# Design review: a minibinder against Mpv17-like protein 2

The surface this binder covers on Mpv17-like protein 2, from Chironomidae, is almost entirely helical and mixes aliphatic and aromatic side chains with a few lysines and serines. All structures and binding outcomes here are computed, with no experimental measurement behind them.

Target sequence: MRKLLISFYKKTAQVVNDQHTALFGKYLLLTNTVSSGFLMYIGEYFAQRIQKSKNMNENGYDREKMKQLAVVGLSQGPLHHYTYMWMERLLPGNAKSTIVKKIMSDQFIVSPVFILHYFYTSYFLEGRKVTETNELLKDKFLKVYVADWLVWPATQFINFQFVPLQYRVLYINMITMFYNIFLCYVKNERH

Starting binder: SERRERLYDRLLRQFIEAPAEVFSYFLALPKFDPDDEDDEEGNRVFDELIASFFKHWGVAAYLFLVMQYPDEDVVDYVEAAFDANN

Predicted structure:
């Protein structure tokens, strides 16, 4: 009995390890894409649950917004995947000067591009015209970009220094999810 | 307050203009080779890039504080710190 249970545990652990190795190796693009969409969906779900709790549970969930953010995440997943792949290729290693260059590239090039991608994709899914989105961005872009400077240089230092390349997209997506949930908890409104 | 608005405009102007300065140091950096300590000119330009980057990071923090916390004590602190770094 005990030997059979130990053997079952060992075989199960081997299957889990083999799946993990494949998901973060051969299928890395798929893993990053699916997890980005999923974590955006879950993040929006918990943000709405916090808002519902603070608003005395008056309204139901906006499931269409959850789906729209999942689509945004699915589109950002490949973009982040290739961004970190090329960044490591162009700036290999984790020497101090190399890490600073990665953070600079992230803050001055990557961050603005992803902020623009987020807003254009999100507003397009809401049915807004490009001209309307441009007007909304004039105020929102600066606020988001300034806020990114408070959080992301330190967060990306940890990412580029300590997180292996295959986990970097998952790392930033999890940080983004928890940060947005925390902001909703501290404030009455996430935006 | 008029003082807060002038400080906000100064910070915003520098925040918008600083990417060009940082980018100019990035373009002036010698052929990319991480941590080649024998390249004195490359090290000097890199140190200037780092200094410019941290200055920009500080401006972003000051801009955020002025945007979120318009108290006169905060404005006084930010203005003094910004002037000291300029």
């Amino acid at each position: 009995m005990r030997k059979l249970l130990i053997s079952f545990y060992k075989k199960t652990a081997q299957v889990v390890n083999d799946q993990h190795t494949a998901l973060f190796g051969k299928y890395l693009l798929l893993t990053n894409t699916v997890s980005s969409g999923f974590l955006m969906y879950i993040g929006e779900y918990f943000a709405q649950r916090i808002q519902k709790s603070k608003n005395m549970n008056e309204n139901g969930y906006d499931r269409e917004k959850m789906k729209q953010l999942a689509v945004v995440g699915l589109s950002q997943g490949p973009l982040h995947h290739y961004t970190y792949m090329w960044m490591e290729r162009l700036l290999p290693g984790n020497a101090k000067s190399t890490i600073v260059k990665k953070i600079m590239s992230d803050q001055f090039i990557v961050s603005p591009v992803f902020i623009l991608h987020y807003f254009y994709t999100s507003y397009f899914l809401e049915g807004r015209k490009v001209t309307e989105t441009n007007e909304l961005l004039k105020d929102k872009f600066l606020k988001v970009y300034v806020a990114d400077w408070l959080v992301w240089p330190a967060t990306q230092f940890i990412n580029f220094q300590f997180v292996p390349l295959q986990y970097r997209v998952l790392y930033i997506n999890m940080i983004t999810m928890f940060y947005n949930i925390f902001l909703c908890y501290v404030k009455n409104e996430r935006h | 307050s008029e003082r807060r608005e002038r400080l906000y405009d100064r910070l915003l102007r520098q925040f918008i203009e600083a990417p060009a300065e940082v980018f100019s140091y990035f373009l002036a950096l010698p052929k990319f080779d991480p941590d080649d300590e024998d390249d004195e000119e490359g090290n000097r330009v890199f140190d200037e890039l780092i200094a410019s980057f941290f200055k920009h990071w500080g401006v972003a923090a000051y801009l955020f504080l002025v945007m979120q916390y318009p108290d006169e004590d905060v404005v006084d602190y930010v203005e003094a710190a910004f002037d000291a770094n300029n």

The binder has 86 residues, so any higher number below belongs to the target. Each round is compared with the working design, meaning the best so far.

## Helix 1, helix 2 and the target's aromatic residues

Round 1 makes the replacement V22L in binder helix 1. The starting design cannot be placed reliably on the target, so Val22 has no assignable contacts. When you put V22L into the binder, predicted affinity rises, and the replacement is kept. Leu22 rests against target Phe108, suggesting that the longer side chain reaches a ring that valine cannot.

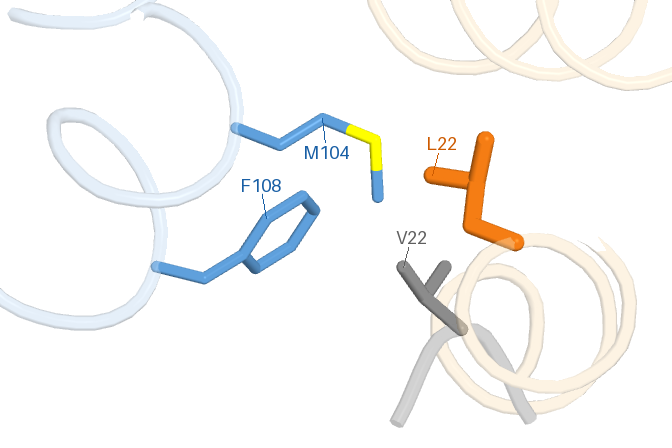
V22L near target Met104 and Phe108, with the old side chain gray, the new one orange and target residues blue. These views use one predicted model apiece and draw its polar contacts as dashes; the text goes by what most predictions agree on, which may be fewer bonds.

Round 2 tries W57F in helix 2, where Trp57 hydrogen-bonds to the backbone of target Trp149 and lies against Trp149, Pro153 and Ala154. Predicted binding deteriorates versus the working design. No dependable pose remains, plausibly because phenylalanine lacks the indole's hydrogen-bond donor and broad face.

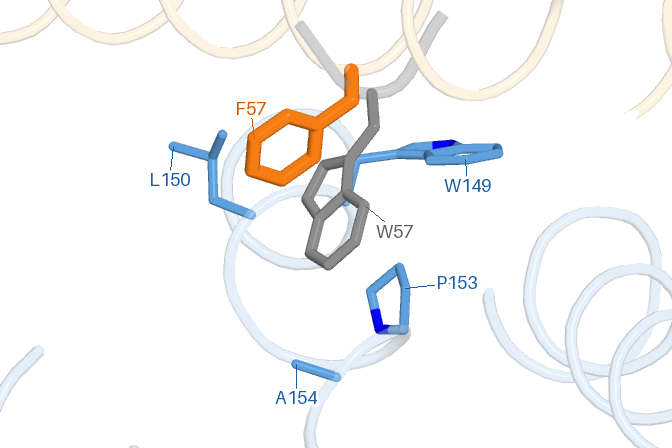
W57F beside target Trp149, Leu150, Pro153 and Ala154.

Round 3 tests G42A at a helix 2 position with no lasting target contact. The prediction is a far looser binder, with no clear placement. The contacts do not explain this.

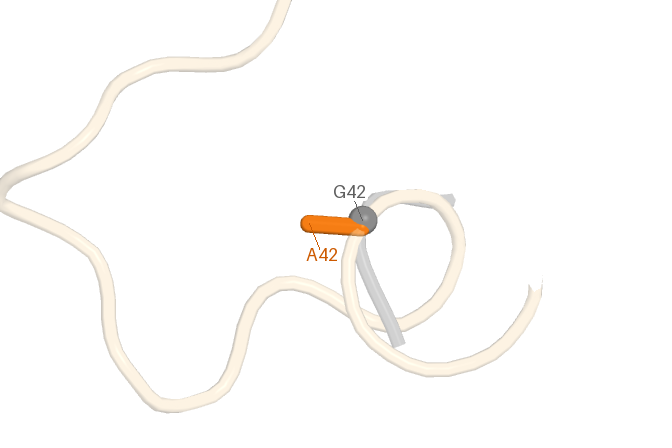
G42A laid onto the earlier design's pose, with no target residue close enough to draw.

## The faces around target Val100 and Val146

Round 4 pairs A61V and L63F in helix 2. Ala61 grazes target Leu150, and Leu63 rests on target Val146. With both in the binder, predicted affinity falls. The pose becomes uncertain, and extra bulk at either position may be responsible.

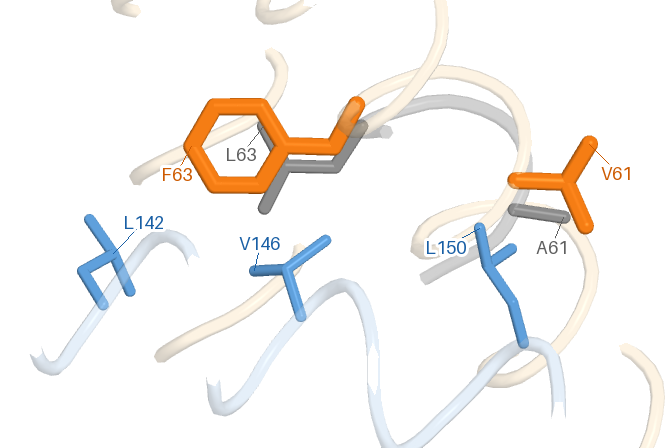
L63F and A61V with target Leu142, Val146 and Leu150.

Round 5 combines F15I in helix 1 with L49Q in helix 2. Phe15 sits among target Leu142, Tyr145, Val146 and Trp149, while Leu49 covers Val100 and Met104. Modelled binding weakens, and no reliable pose emerges. Losing a broad ring or putting an amide on a nonpolar patch could each account for it.

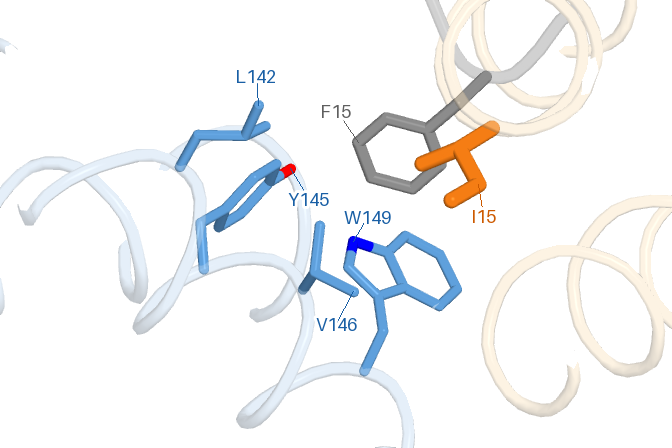
F15I laid onto the earlier pose, among target Leu142, Tyr145, Val146 and Trp149.

Round 6 makes L63M and Q68V in helix 2. Leu63 touches target Val146, and Gln68 has no consistent partner. The pair is expected to make a looser binder. With the placement unresolved, the contacts cannot say which replacement matters.

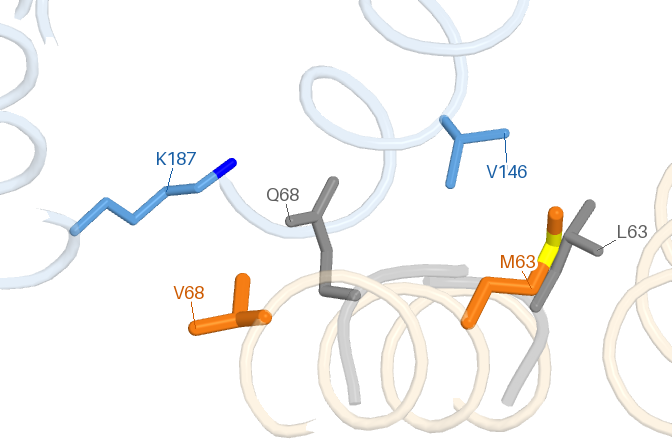
L63M and Q68V with target Val146 and Lys187.

Round 7 tries I50R in helix 2, where Ile50 leans on target Val100. When you put arginine here, computed affinity drops. The binder has no settled pose, perhaps because a charged group is a poor partner for valine.

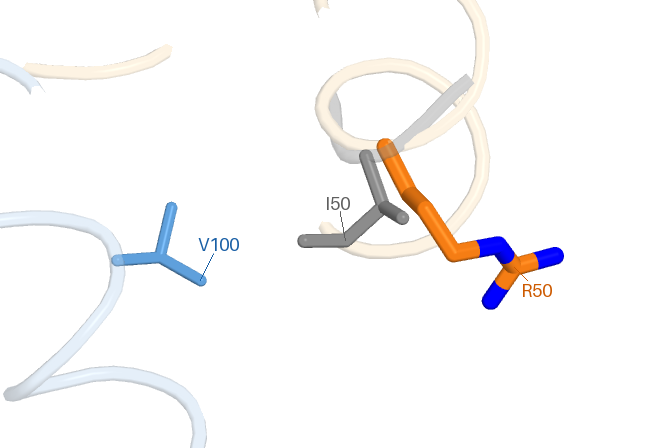
I50R next to target Val100.

Round 8 joins L22F and W57N. Leu22 contacts target Phe108, and Trp57 has its backbone hydrogen bond and packing around target Trp149. Predicted binding deteriorates sharply, leaving no trustworthy pose. Removing the indole is a plausible cause given round 2, though Phe22 may contribute.

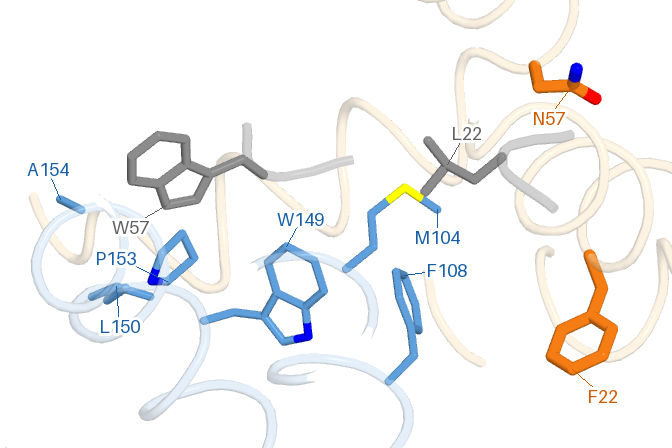
W57N and L22F laid onto the earlier pose, near target Phe108, Trp149, Pro153 and Ala154.

Round 9 introduces L49P, at the leucine covering target Val100 and Met104. This likely loosens binding, according to the prediction. The pose is again undefined, and proline probably both removes packing and disturbs helix 2.

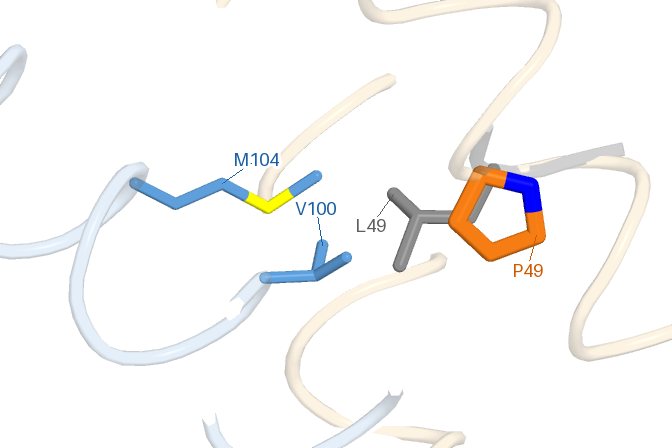
L49P opposite target Val100 and Met104.

Round 10 tests F46Y and L49Y. Phe46, in helix 2, lies on target Lys96, Ser97 and Val100, and Leu49 on Val100 and Met104. With both tyrosines in place, predicted affinity roughly holds. Tyr46 retains Lys96 and Val100, while Tyr49 makes no stable contact. Binder Trp57 and Met67 lose some packing, which a new hydrogen bond from Gln68 to target Lys143 may offset. The working design still carries only V22L.

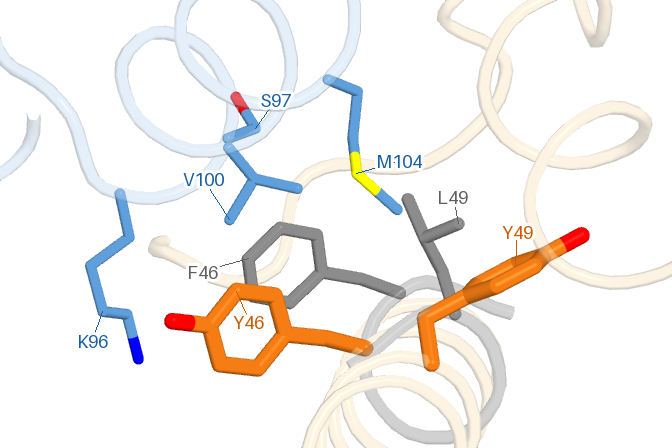
F46Y and L49Y with target Lys96, Ser97, Val100 and Met104.

## The Ser97 edge and the Tyr145 face

Round 11 brings together P34I, F46N and L63A. Binder loop residue Pro34 touches target Ser97, Phe46 covers Lys96, Ser97 and Val100, and Leu63 meets Val146. Modelled binding falls far below the working design, and the binder cannot be placed with confidence. Lost nonpolar surface at 46 and 63 is a reasonable guess, but no replacement is isolated.

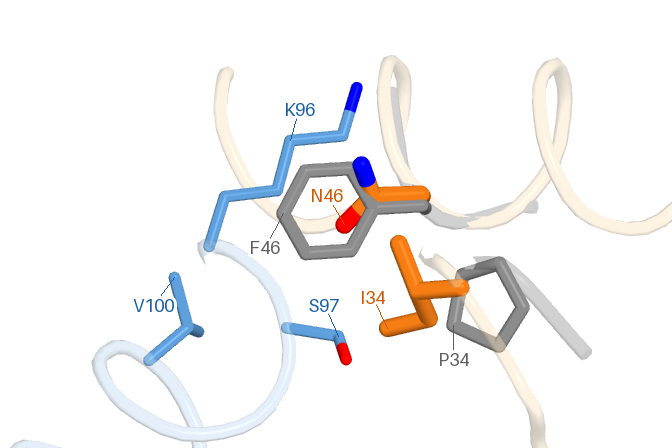
P34I and F46N laid onto the earlier pose, by target Lys96, Ser97 and Val100.

Round 12 combines P19Q and F46M. Pro19, in helix 1, rests on target Phe108, and Phe46 on Lys96, Ser97 and Val100. The pair is predicted to make a much tighter binder, and both are kept. Gln19 hydrogen-bonds to target Tyr145 and lies against Tyr145 and Trp149, while Met46 keeps the phenylalanine's partners. Binder Leu22 gains Trp149, Phe26 moves from Lys101 to Ser105 and Phe108, and Phe53 leaves Ile103 and Met104. Removing proline may let helix 1 settle differently, although flexible methionine could share the credit.

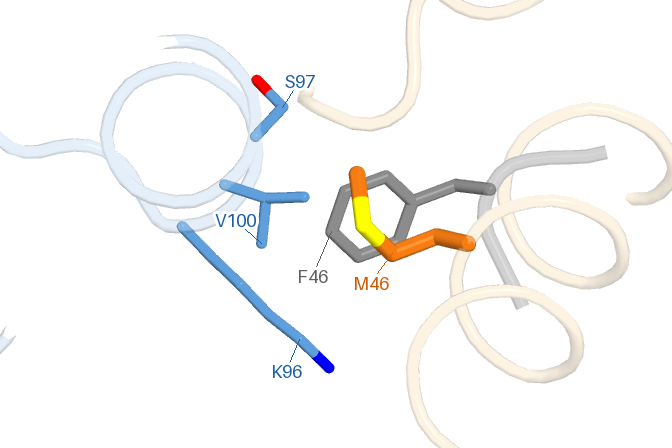
F46M against target Lys96, Ser97 and Val100.

Round 13 tries L63Y alone, at the leucine on target Val146. When you put it into the binder, predicted affinity falls steeply. Tyr63 reaches target Leu142 as well as Val146, and helix 1 adds contacts, but binder Phe64 loses target Lys143. The ring may displace this part of helix 2, though the contacts hardly explain so large a loss.

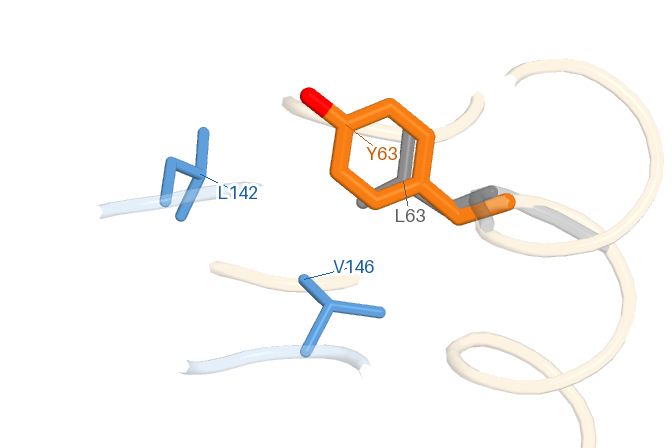
L63Y beside target Leu142 and Val146.

Round 14 makes P30L and N43Q. Pro30 in helix 1 only brushes target Lys101, and Asn43 in helix 2 has no regular partner. Computed binding improves, and both enter the working design. Leu30 lies against Lys101, presumably along its nonpolar stem, while Gln43 stays unengaged. Binder Gln19 also gains target Phe108, and Leu22 gains Met104. Leu30 looks the likelier contributor, but it is not tested alone.

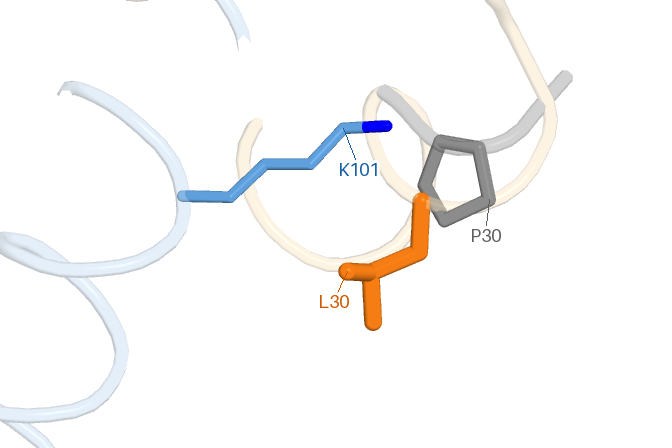
P30L alongside target Lys101.

Round 15 combines E17R in helix 1, E37D in the loop and G42A in helix 2. None of the old residues holds a target contact. The trio is expected to make a tighter binder and is carried forward. Asp37 hydrogen-bonds to target Ser97 as binder Asp35 and Pro34 let go of it, and Leu29 gains target Val100. Arg17 and Ala42 make no lasting contact. The shorter acid may seat the loop better. G42A, so costly alone in round 3, evidently depends on its context.

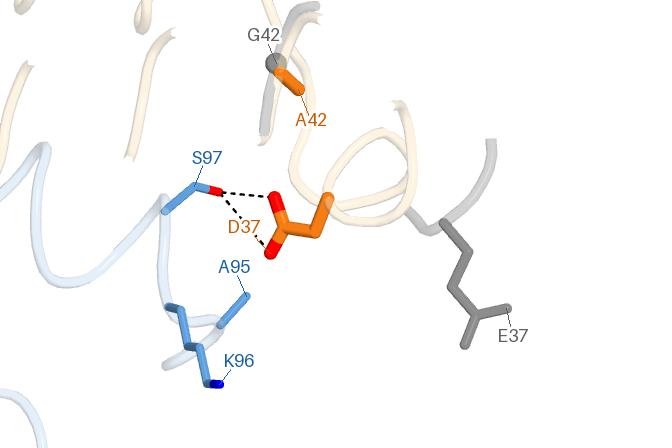
E37D and G42A near target Ala95, Lys96 and Ser97, with the old binder laid onto the new pose.

## Along the target's Leu142 to Leu150 stretch

Round 16 tests L12Y and Q19D in helix 1. Leu12 touches target Leu142, while Gln19 contacts Phe108 and Tyr145 and hydrogen-bonds to the latter. With these in the binder, predicted affinity is about unchanged, and neither is adopted. Tyr12 keeps Leu142, and Asp19 keeps its bond and packing with Tyr145 but loses Phe108. Preserving those partners may be why other shifts in packing have little net effect.

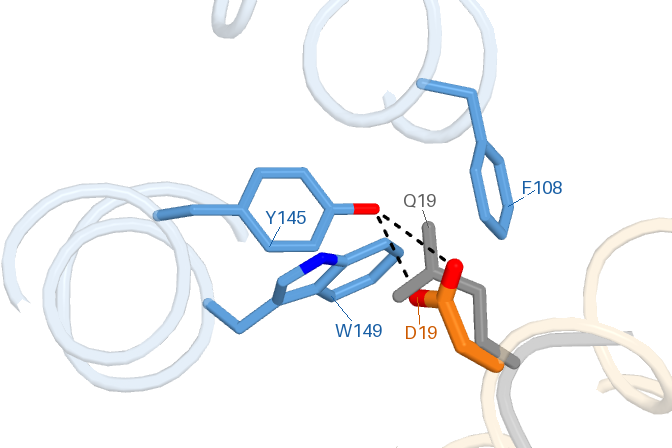
Q19D with target Phe108, Tyr145 and Trp149.

Round 17 makes L22I, H56W and F64Y. Leu22 spans target Met104, Phe108 and Trp149. In helix 2, His56 touches Trp149, and Phe64 meets Ala147, Leu150 and Phe182. Predicted binding deteriorates, so the working design stands. Ile22 keeps only Phe108, Trp56 has no stable partner, and Tyr64 trades Phe182 for Lys143. Reduced packing around target Trp149, which binder Phe15 also loses, may be the cause.

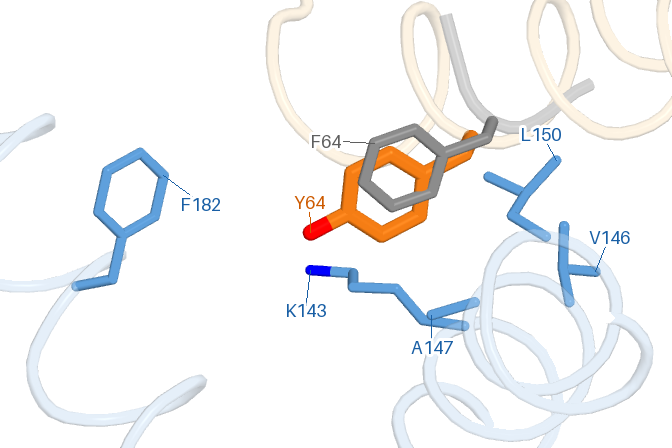
F64Y among target Lys143, Val146, Ala147, Leu150 and Phe182.

## The interface as a whole

The best design comes from round 15 and carries E17R, P19Q, V22L, P30L, E37D, G42A, N43Q and F46M. It has a confidently modelled interface and is predicted to bind far better than the start.

Final binder: SERRERLYDRLLRQFIRAQAELFSYFLALLKFDPDDDDDEEAQRVMDELIASFFKHWGVAAYLFLVMQYPDEDVVDYVEAAFDANN

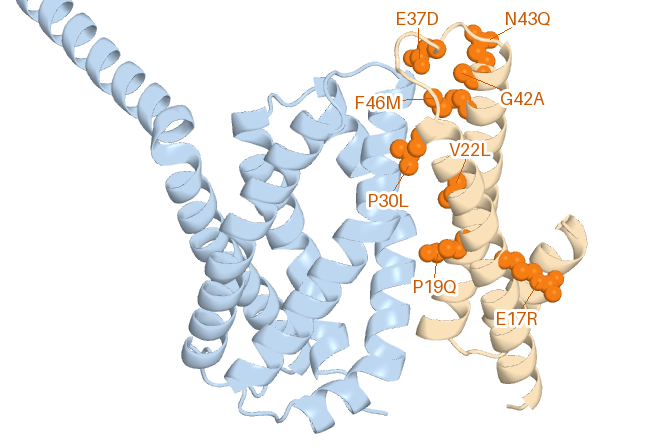
The final complex, with the target pale blue, the binder pale orange and side chains that differ from the start as orange spheres.

The predictions favor broad nonpolar coverage by both binder helices. On helix 1, that means aromatic Phe15 against target Tyr145, Val146 and Trp149, leucine at 22 bridging Met104, Phe108 and Trp149, Phe23 and Phe26 on Phe108, and leucines at 29 and 30 along Lys101. On helix 2, it means nonpolar Met46 and Leu49 over target Val100, Phe53 and His56 on Trp149, and Phe64 by Leu150 and Phe182. Tryptophan is preferred at 57, where it now hydrogen-bonds to the backbone of target Leu150. Polar side chains at 19, 37 and 68 supply hydrogen bonds to target Tyr145, Ser97 and Lys143, respectively.

The predictions argue against phenylalanine at 57, proline at 49, arginine at 50 and tyrosine at 63. Every variant that replaces Leu63 fares worse, though most carry other changes. Among the kept replacements, only V22L shows a predicted gain on its own, so the others are best carried in the groups in which they arrive.